# A nanobody against a DUF309 protein

The target is a DUF309 domain-containing protein from a Marinimicrobia bacterium, possibly a single domain of it.

Target sequence: MLTNEEKVNHLFEAGRRLFNSGEYFDAHEEWEEMWSEFNLPDRLFVQGLIQVTVSLYHLLTGNLKGSRNLMGRAIDKLTRRGPNGGRWNPSQRGINSTTFIEEIERCAKEINRIDNPADFNWNLVPRLQSAEKNREEEQL

Starting nanobody: QVQLVESGGGLVQVGGSLRLSCVVSGSVSRLYAMGWYRQAPGKRREMVADIYINGNTNYAGSVKGRFTISRDNAKKTSYLQMNNVKPEDTGVYYCRLVSLRIYWGQGTQVTVSS

Predicted starting complex, target first:
Amino acid sequence: MLTNEEKVNHLFEAGRRLFNSGEYFDAHEEWEEMWSEFNLPDRLFVQGLIQVTVSLYHLLTGNLKGSRNLMGRAIDKLTRRGPNGGRWNPSQRGINSTTFIEEIERCAKEINRIDNPADFNWNLVPRLQSAEKNREEEQL
Amino acid sequence: QVQLVESGGGLVQVGGSLRLSCVVSGSVSRLYAMGWYRQAPGKRREMVADIYINGNTNYAGSVKGRFTISRDNAKKTSYLQMNNVKPEDTGVYYCRLVSLRIYWGQGTQVTVSS
């Protein structure tokens, strides 16, 4: 039987793997279960990740307006709502969150610049890399 | 290597119909969006139609109601059904695939004659 902490970690890692493979709808479902079913000390961080993920799903389905709205809300949570003067821990939940957030900000600029969702540059989407492994892994 | 191969172009009379096909060959992990663009001589390449992973579509105003884009994900193929063609539809039609990169076909000529 898994503890609540083990269940939370399992859901987070499942969502991370799905996000990194481009399965954005399924990734958000794992993280939404995590967010809705457990008391999280970093609820706004997780909600920010969910909103990034749903924003990217909106792009996949051609909904640029929905993508922009959710990305704006995500950026607010990830850059302004952290406990350290608006910032989150650089290794929040064991990921390289500083790099991820910087790269997502670049995605947000592209989403706001393009007129056609089919013009989005999918190479801008970062992987959620482990904070410990980030220095040893291949370039994206 | 990923390649996009268009077929179905040619001559068509004003008011007629033509169906273009584009087959994606090679190893590609995602078919996020597929589209058709066209270029007349001396003009910029313009969007004609896009179809997204869930079947949502977007059309240029000049073709709405006359052209229909569709996709068959199992065959990695997109189709452009062109009905009631007009002289301004003449041009080279390029297939476009949005994956991690954007890929283009070599183009197929469509010529609308009176």
């Amino acid at each position: 039987m898994l503890t609540n902490e083990e269940k939370v970690n399992h859901l987070f890692e499942a969502g991370r793997r799905l996000f990194n493979s481009g399965e954005y709808f399924d990734a958000h479902e794992e993280w939404e279960e995590m967010w809705s079913e457990f008391n999280l000390p970093d609820r706004l961080f997780v909600q920010g990740l969910i909103q990034v993920t749903v924003s990217l799903y909106h792009l996949l389905t051609g909904n640029l307006k929905g993508s922009r709205n959710l990305m704006g809300r995500a950026i607010d949570k990830l850059t302004r709502r952290g406990p350290n003067g608006g910032r989150w821990n650089p290794s929040q939940r064991g990921i390289n969150s500083t790099t991820f957030i910087e790269e997502i900000e670049r995605c947000a600029k592209e989403i706001n610049r393009i007129d056609n969702p089919a013009d989005f540059n999918w190479n801008l989407v970062p992987r959620l890399q482990s904070a410990e492994k980030n220095r040893e892994e291949e370039q994206l | 290597q990923v390649q996009l191969v268009e077929s179905g172009g040619g001559l068509v009379q004003v008011g007629g119909s033509l169906r273009l096909s584009c087959v994606v060959s090679g190893s590609v992990s995602r078919l996020y969006a597929m589209g058709w663009y066209r270029q007349a001589p001396g003009k910029r390449r313009e969007m004609v139609a896009d179809i997204y992973i869930n079947g949502n579509t977007n059309y240029a105003g000049s073709v709405k109601g006359r052209f229909t884009i569709s996709r068959d994900n199992a065959k990695k193929t997109s189709y452009l059904q062109m009905n009631n063609v007009k002289p301004e539809d003449t041009g080279v039609y390029y297939c476009r695939l949005v994956s991690l990169r954007i890929y283009w076909g070599q183009g197929t000529q469509v010529t609308v004659s009176s």

The site is largely helical and spans target residues 21–23, 57–62 and 116–123. Numbering runs sequentially along each chain, not by an antibody scheme. Every structure and effect on binding here comes from computation rather than experiment. Each variant is compared with the parent sequence, the best design so far.

## CDR3 and the neighboring loops

Binder Leu100, in CDR3, packs against target Trp122, and its backbone hydrogen-bonds to target Asn123. Which way does affinity move with Leu100 to Val?

Prediction: Upward. Valine gives up those contacts and rests against Asn123. A shorter side chain may fit better, though the contacts alone do not explain the gain. Val100 enters the parent sequence.

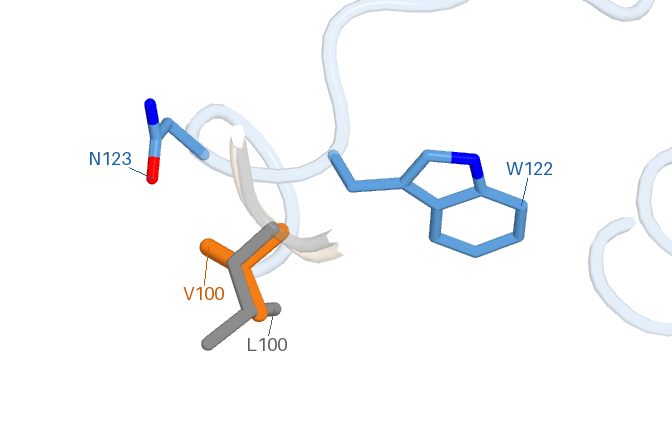
Leu100 to Val near target Trp122 and Asn123, with the old side chain gray, the new one orange and target residues blue. Throughout, dashed lines are the polar contacts of just the one model drawn; the text counts only contacts that most of the models share.

In CDR2, binder Tyr52 lies against target Leu60, Thr61, Gly62, Pro117 and Ala118 and hydrogen-bonds to Asn116, while binder Asn54 touches Thr61. Would Tyr52 to Leu with Asn54 to Gln hurt the binder's grip?

Prediction: Yes, severely. No reliable complex emerges. Losing the broad ring is a plausible cause, but the two replacements are not separated.

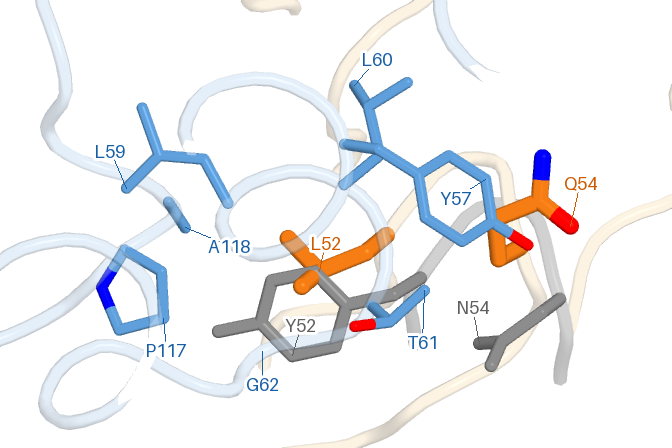
Tyr52 to Leu and Asn54 to Gln near target Leu60, Thr61 and Pro117.

Binder Val98, in CDR3, packs against target Ala118. Does Val98 to Asn give a stronger binder, a weaker one, or no change?

Prediction: A stronger binder. Asparagine hydrogen-bonds to the backbone of target Ala118 and Phe120, and binder Ala33 now touches Ala118. The amide probably satisfies backbone groups that valine cannot. Asn98 is carried forward.

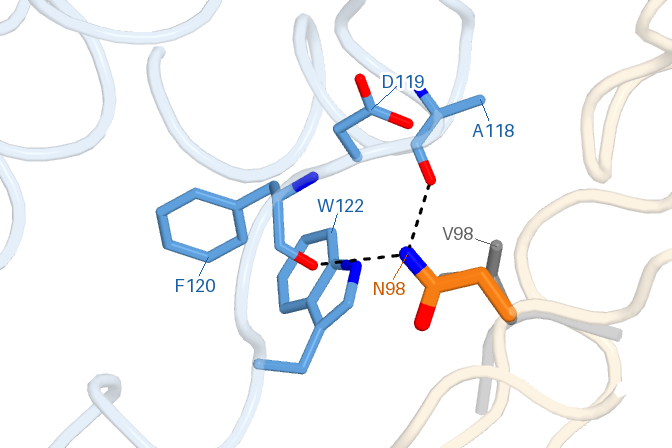
Val98 to Asn near target Ala118 and Phe120.

Binder Tyr32, in CDR1, sits against target Leu60 and Trp122, while Asn98 makes its new backbone bonds. With Tyr32 to Leu and Asn98 to Lys, is binding tighter or looser?

Prediction: Much looser, with no dependable binding position. Leucine offers less surface, and lysine is longer and lacks the amide; either could be responsible.

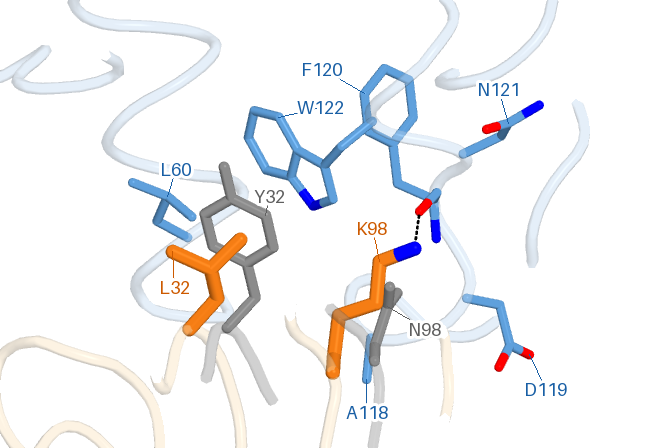
Tyr32 to Leu and Asn98 to Lys near target Leu60, Phe120 and Trp122.

## CDR2 and the ring contacts

Besides its packing, binder Tyr52 hydrogen-bonds to target Asn116 and the Ala118 backbone. Binder Ile53 touches target Leu60. Where does affinity go with Tyr52 to Arg and Ile53 to Thr?

Prediction: Sharply downward, and the model cannot place the binder with confidence. Both replacements bring more polar groups to a largely nonpolar patch, which may be the trouble.

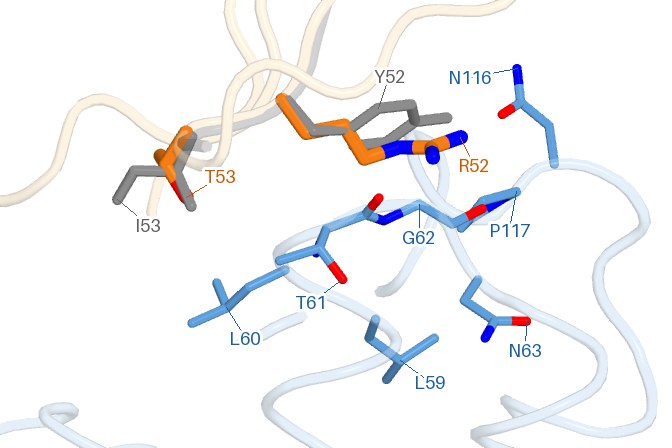
Tyr52 to Arg and Ile53 to Thr, overlaid on the parent pose near target Leu60, Thr61 and Pro117.

Binder Tyr52 bridges the target's Leu60–Gly62 and Asn116–Ala118 stretches. Would Tyr52 to Ile alone weaken binding?

Prediction: Yes, greatly. No convincing complex forms. Hydrophobicity is evidently not enough: a short, branched side chain probably cannot cover the same surface as a flat ring.

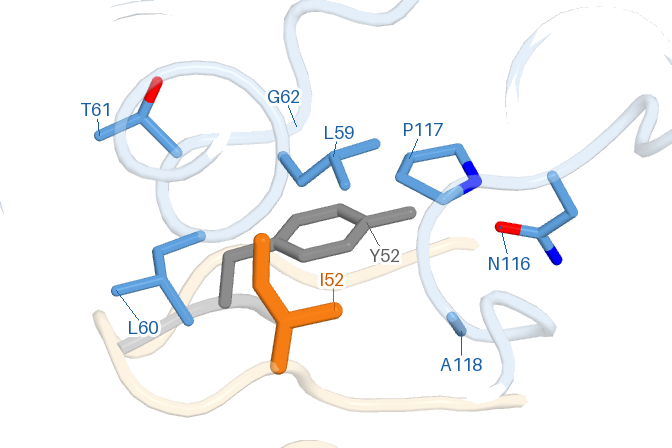
Tyr52 to Ile near target Gly62, Pro117 and Ala118.

Binder Tyr32 contacts target Leu60 and Trp122, and Tyr52 spans its two stretches. Is Tyr32 to Trp with Tyr52 to Phe stronger, weaker or unchanged?

Prediction: Essentially unchanged. Both new rings keep the old packing partners, although Phe52 lacks the hydrogen bonds. Preserved aromatic surface seems sufficient. The parent sequence stays.

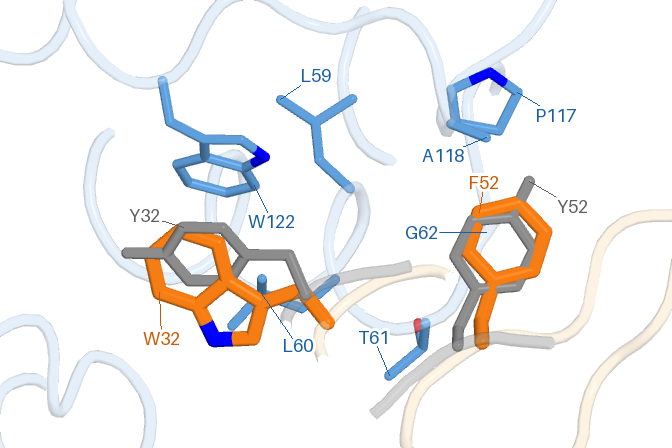
Tyr32 to Trp and Tyr52 to Phe near target Leu60, Pro117 and Trp122.

Tyr52 to Phe alone removes the hydroxyl from the binder residue bonded to target Asn116 and Ala118. Does this variant bind more tightly or more loosely?

Prediction: Neither; it binds about as well, and tyrosine is retained. The hydrogen bonds disappear while the packing survives, suggesting that the ring does most of the work.

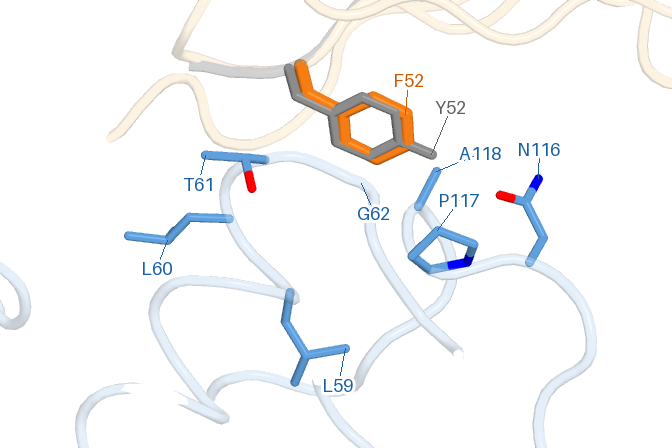
Tyr52 to Phe near target Asn116, Pro117 and Ala118.

Binder Tyr52 and Asn54 both touch target Thr61. In which direction do Tyr52 to Met and Asn54 to Gln move affinity?

Prediction: Far downward, leaving no trustworthy pose. Flexible methionine is probably a poor substitute for a rigid ring, although Gln54 may contribute.

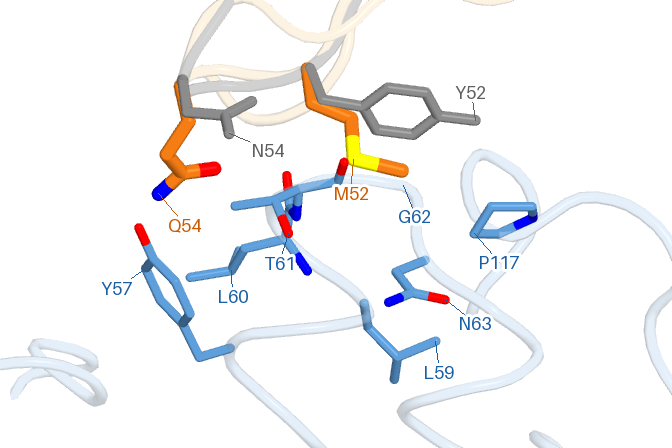
Tyr52 to Met and Asn54 to Gln, overlaid on the parent pose near target Thr61 and Pro117.

## Around target Thr61 and Trp122

Binder Asn54 rests on target Thr61, and Val100 now only grazes target Asn121, Trp122 and Asn123. Would Asn54 to Tyr with Val100 to Gly harm binding?

Prediction: No, they would improve it. Tyr54 packs against target Tyr57 and Leu60, and the Gly100 backbone hydrogen-bonds to Asn123. Binder Asn56 now packs on Thr61, while Tyr52 leaves Leu60. Binder Arg30 trades its salt bridge with target Glu23 and its bond to the Ser21 backbone for a bond to the Gly22 backbone. Added aromatic packing and a freer CDR3 could each help, so neither gets sole credit. Both join the parent sequence.

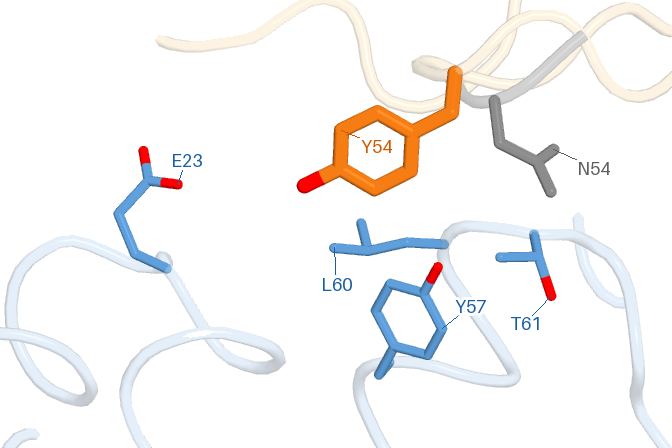
Asn54 to Tyr near target Tyr57, Leu60 and Thr61.

Binder Asn56, in CDR2, leans on target Thr61. Does Asn56 to Gly count as stronger, weaker or no change?

Prediction: Weaker. Glycine scarcely reaches Thr61. Binder Tyr52 regains Leu60 and Tyr54 forms a backbone hydrogen bond with it, but these apparently do not make up for the missing side chain.

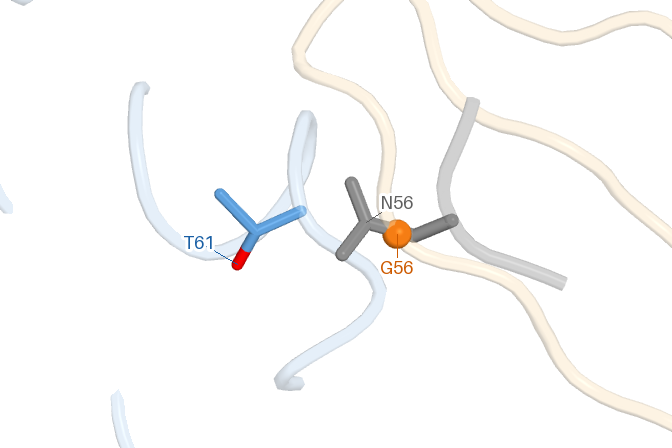
Asn56 to Gly beside target Thr61.

Binder Tyr32 covers target Leu60 and Trp122. Binder Arg96, in CDR3, forms a salt bridge with target Asp119 and bonds to the Ala118 backbone. Do Tyr32 to Gly and Arg96 to Thr tighten or loosen binding?

Prediction: They loosen it drastically, and no credible complex remains. A ring and a charge pair vanish together, so their individual costs are unknown.

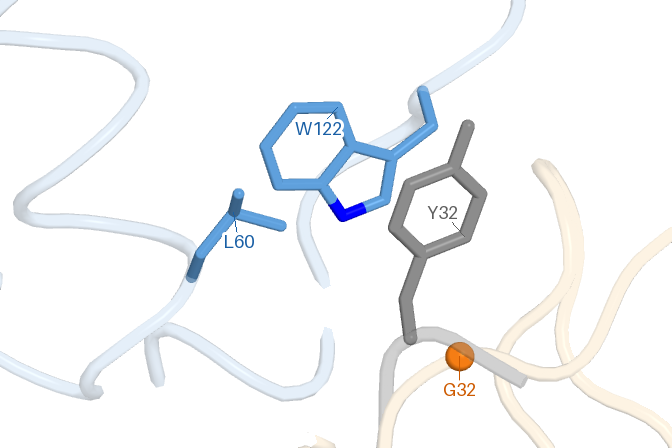
Tyr32 to Gly, overlaid on the parent pose near target Leu60 and Trp122.

Binder Asn56 touches target Thr61 in the parent sequence. Which way does Asn56 to Ile shift affinity?

Prediction: Downward. Isoleucine still contacts Thr61, but binder framework residue Tyr37 loses its hydrogen bond to target Asn116. Since glycine also fares worse, asparagine's size and polarity may both matter.

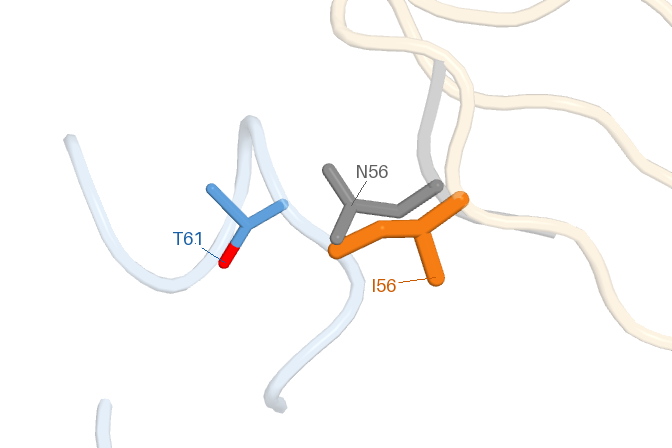
Asn56 to Ile beside target Thr61.

Binder Tyr52 packs against target Thr61, Gly62, Pro117 and Ala118, and Tyr54 against Tyr57 and Leu60. Would Tyr52 to His with Tyr54 to Arg hurt the grip?

Prediction: Yes, badly. Histidine keeps the packing partners without the hydrogen bonds, arginine keeps its own and adds Thr61, and binder Tyr37 loses Asn116. Similar contacts can hide poorer chemistry: a smaller, polar ring and a charged chain may suit these surfaces less well.

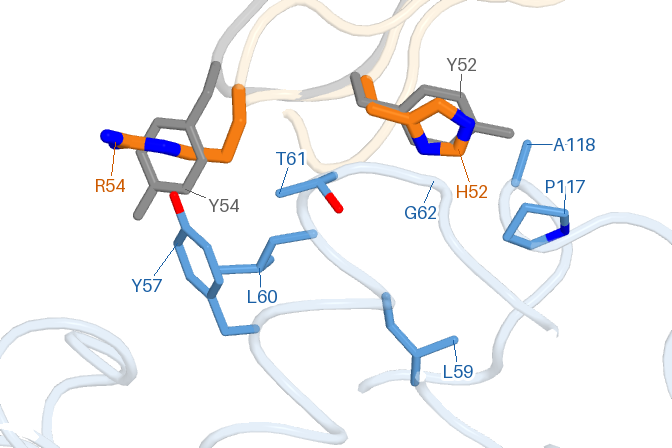
Tyr52 to His and Tyr54 to Arg near target Tyr57, Leu60 and Pro117.

## Around target Ala118

Binder Ile102, in CDR3, only brushes target Ala118. Is Ile102 to Pro a stronger binder, a weaker one, or the same?

Prediction: Much weaker. The pose shifts, and proline meets target Trp122. Binder Tyr32 leaves Trp122 for Tyr57 and Thr61, Ala33 loses Ala118, and Arg30 loses Gly22, although binder Ser29 gains a bond to Glu23. Proline's constrained backbone may reshape CDR3.

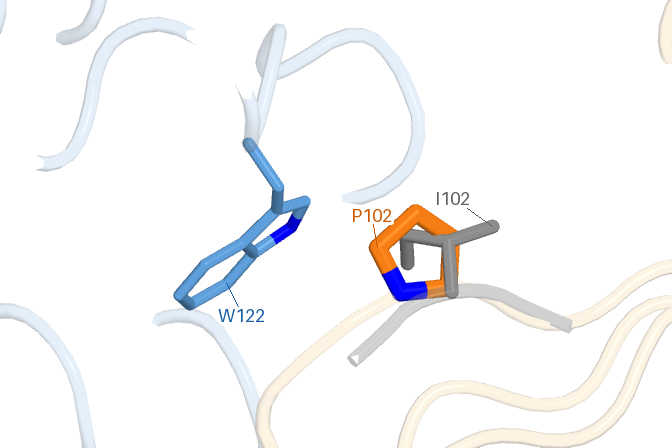
Ile102 to Pro near target Trp122, with the parent overlaid on the variant's pose.

Binder Tyr52 and Arg96 both bond to the target's Ala118 backbone, and Arg96 pairs with Asp119. With Tyr52 to Arg and Arg96 to Tyr, is the hold tighter or looser?

Prediction: Far looser. Arg52 touches target Leu60, Gly62 and Ala118 but not Thr61 or Pro117, Tyr96 hardly reaches Ala118 or Asp119, and binder Tyr37 loses Asn116. Ring and charge appear not to be interchangeable, though neither replacement is isolated.

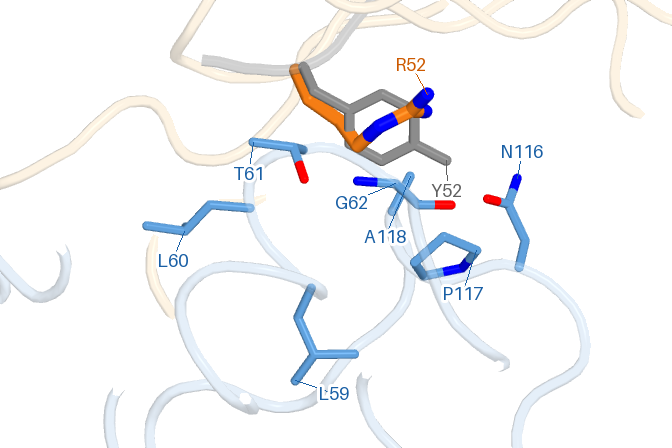
Tyr52 to Arg near target Leu60, Gly62 and Ala118.

## What this target wants

The best design carries Tyr54, Asn98 and Gly100. It has a confidently modelled interface and is predicted to bind far better than the starting nanobody.

Final sequence: QVQLVESGGGLVQVGGSLRLSCVVSGSVSRLYAMGWYRQAPGKRREMVADIYIYGNTNYAGSVKGRFTISRDNAKKTSYLQMNNVKPEDTGVYYCRLNSGRIYWGQGTQVTVSS

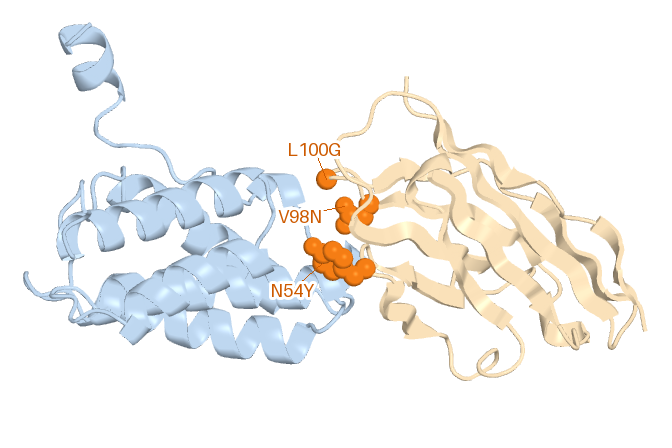
The final complex, with the target pale blue, the binder pale orange and side chains changed from the start as orange spheres.

The predictions favor a six-membered aromatic ring, tyrosine or phenylalanine, at binder position 52, against target Thr61, Gly62, Pro117 and Ala118. They favor asparagine at 98 for the target backbone, asparagine at 56 beside Thr61, and something smaller than leucine at 100. Evidence from paired replacements also supports aromatics at 32 and 54 around target Leu60, and arginine at 96 opposite Asp119. They argue against aliphatic, charged or histidine side chains at 52, glycine or isoleucine at 56, and proline at 102.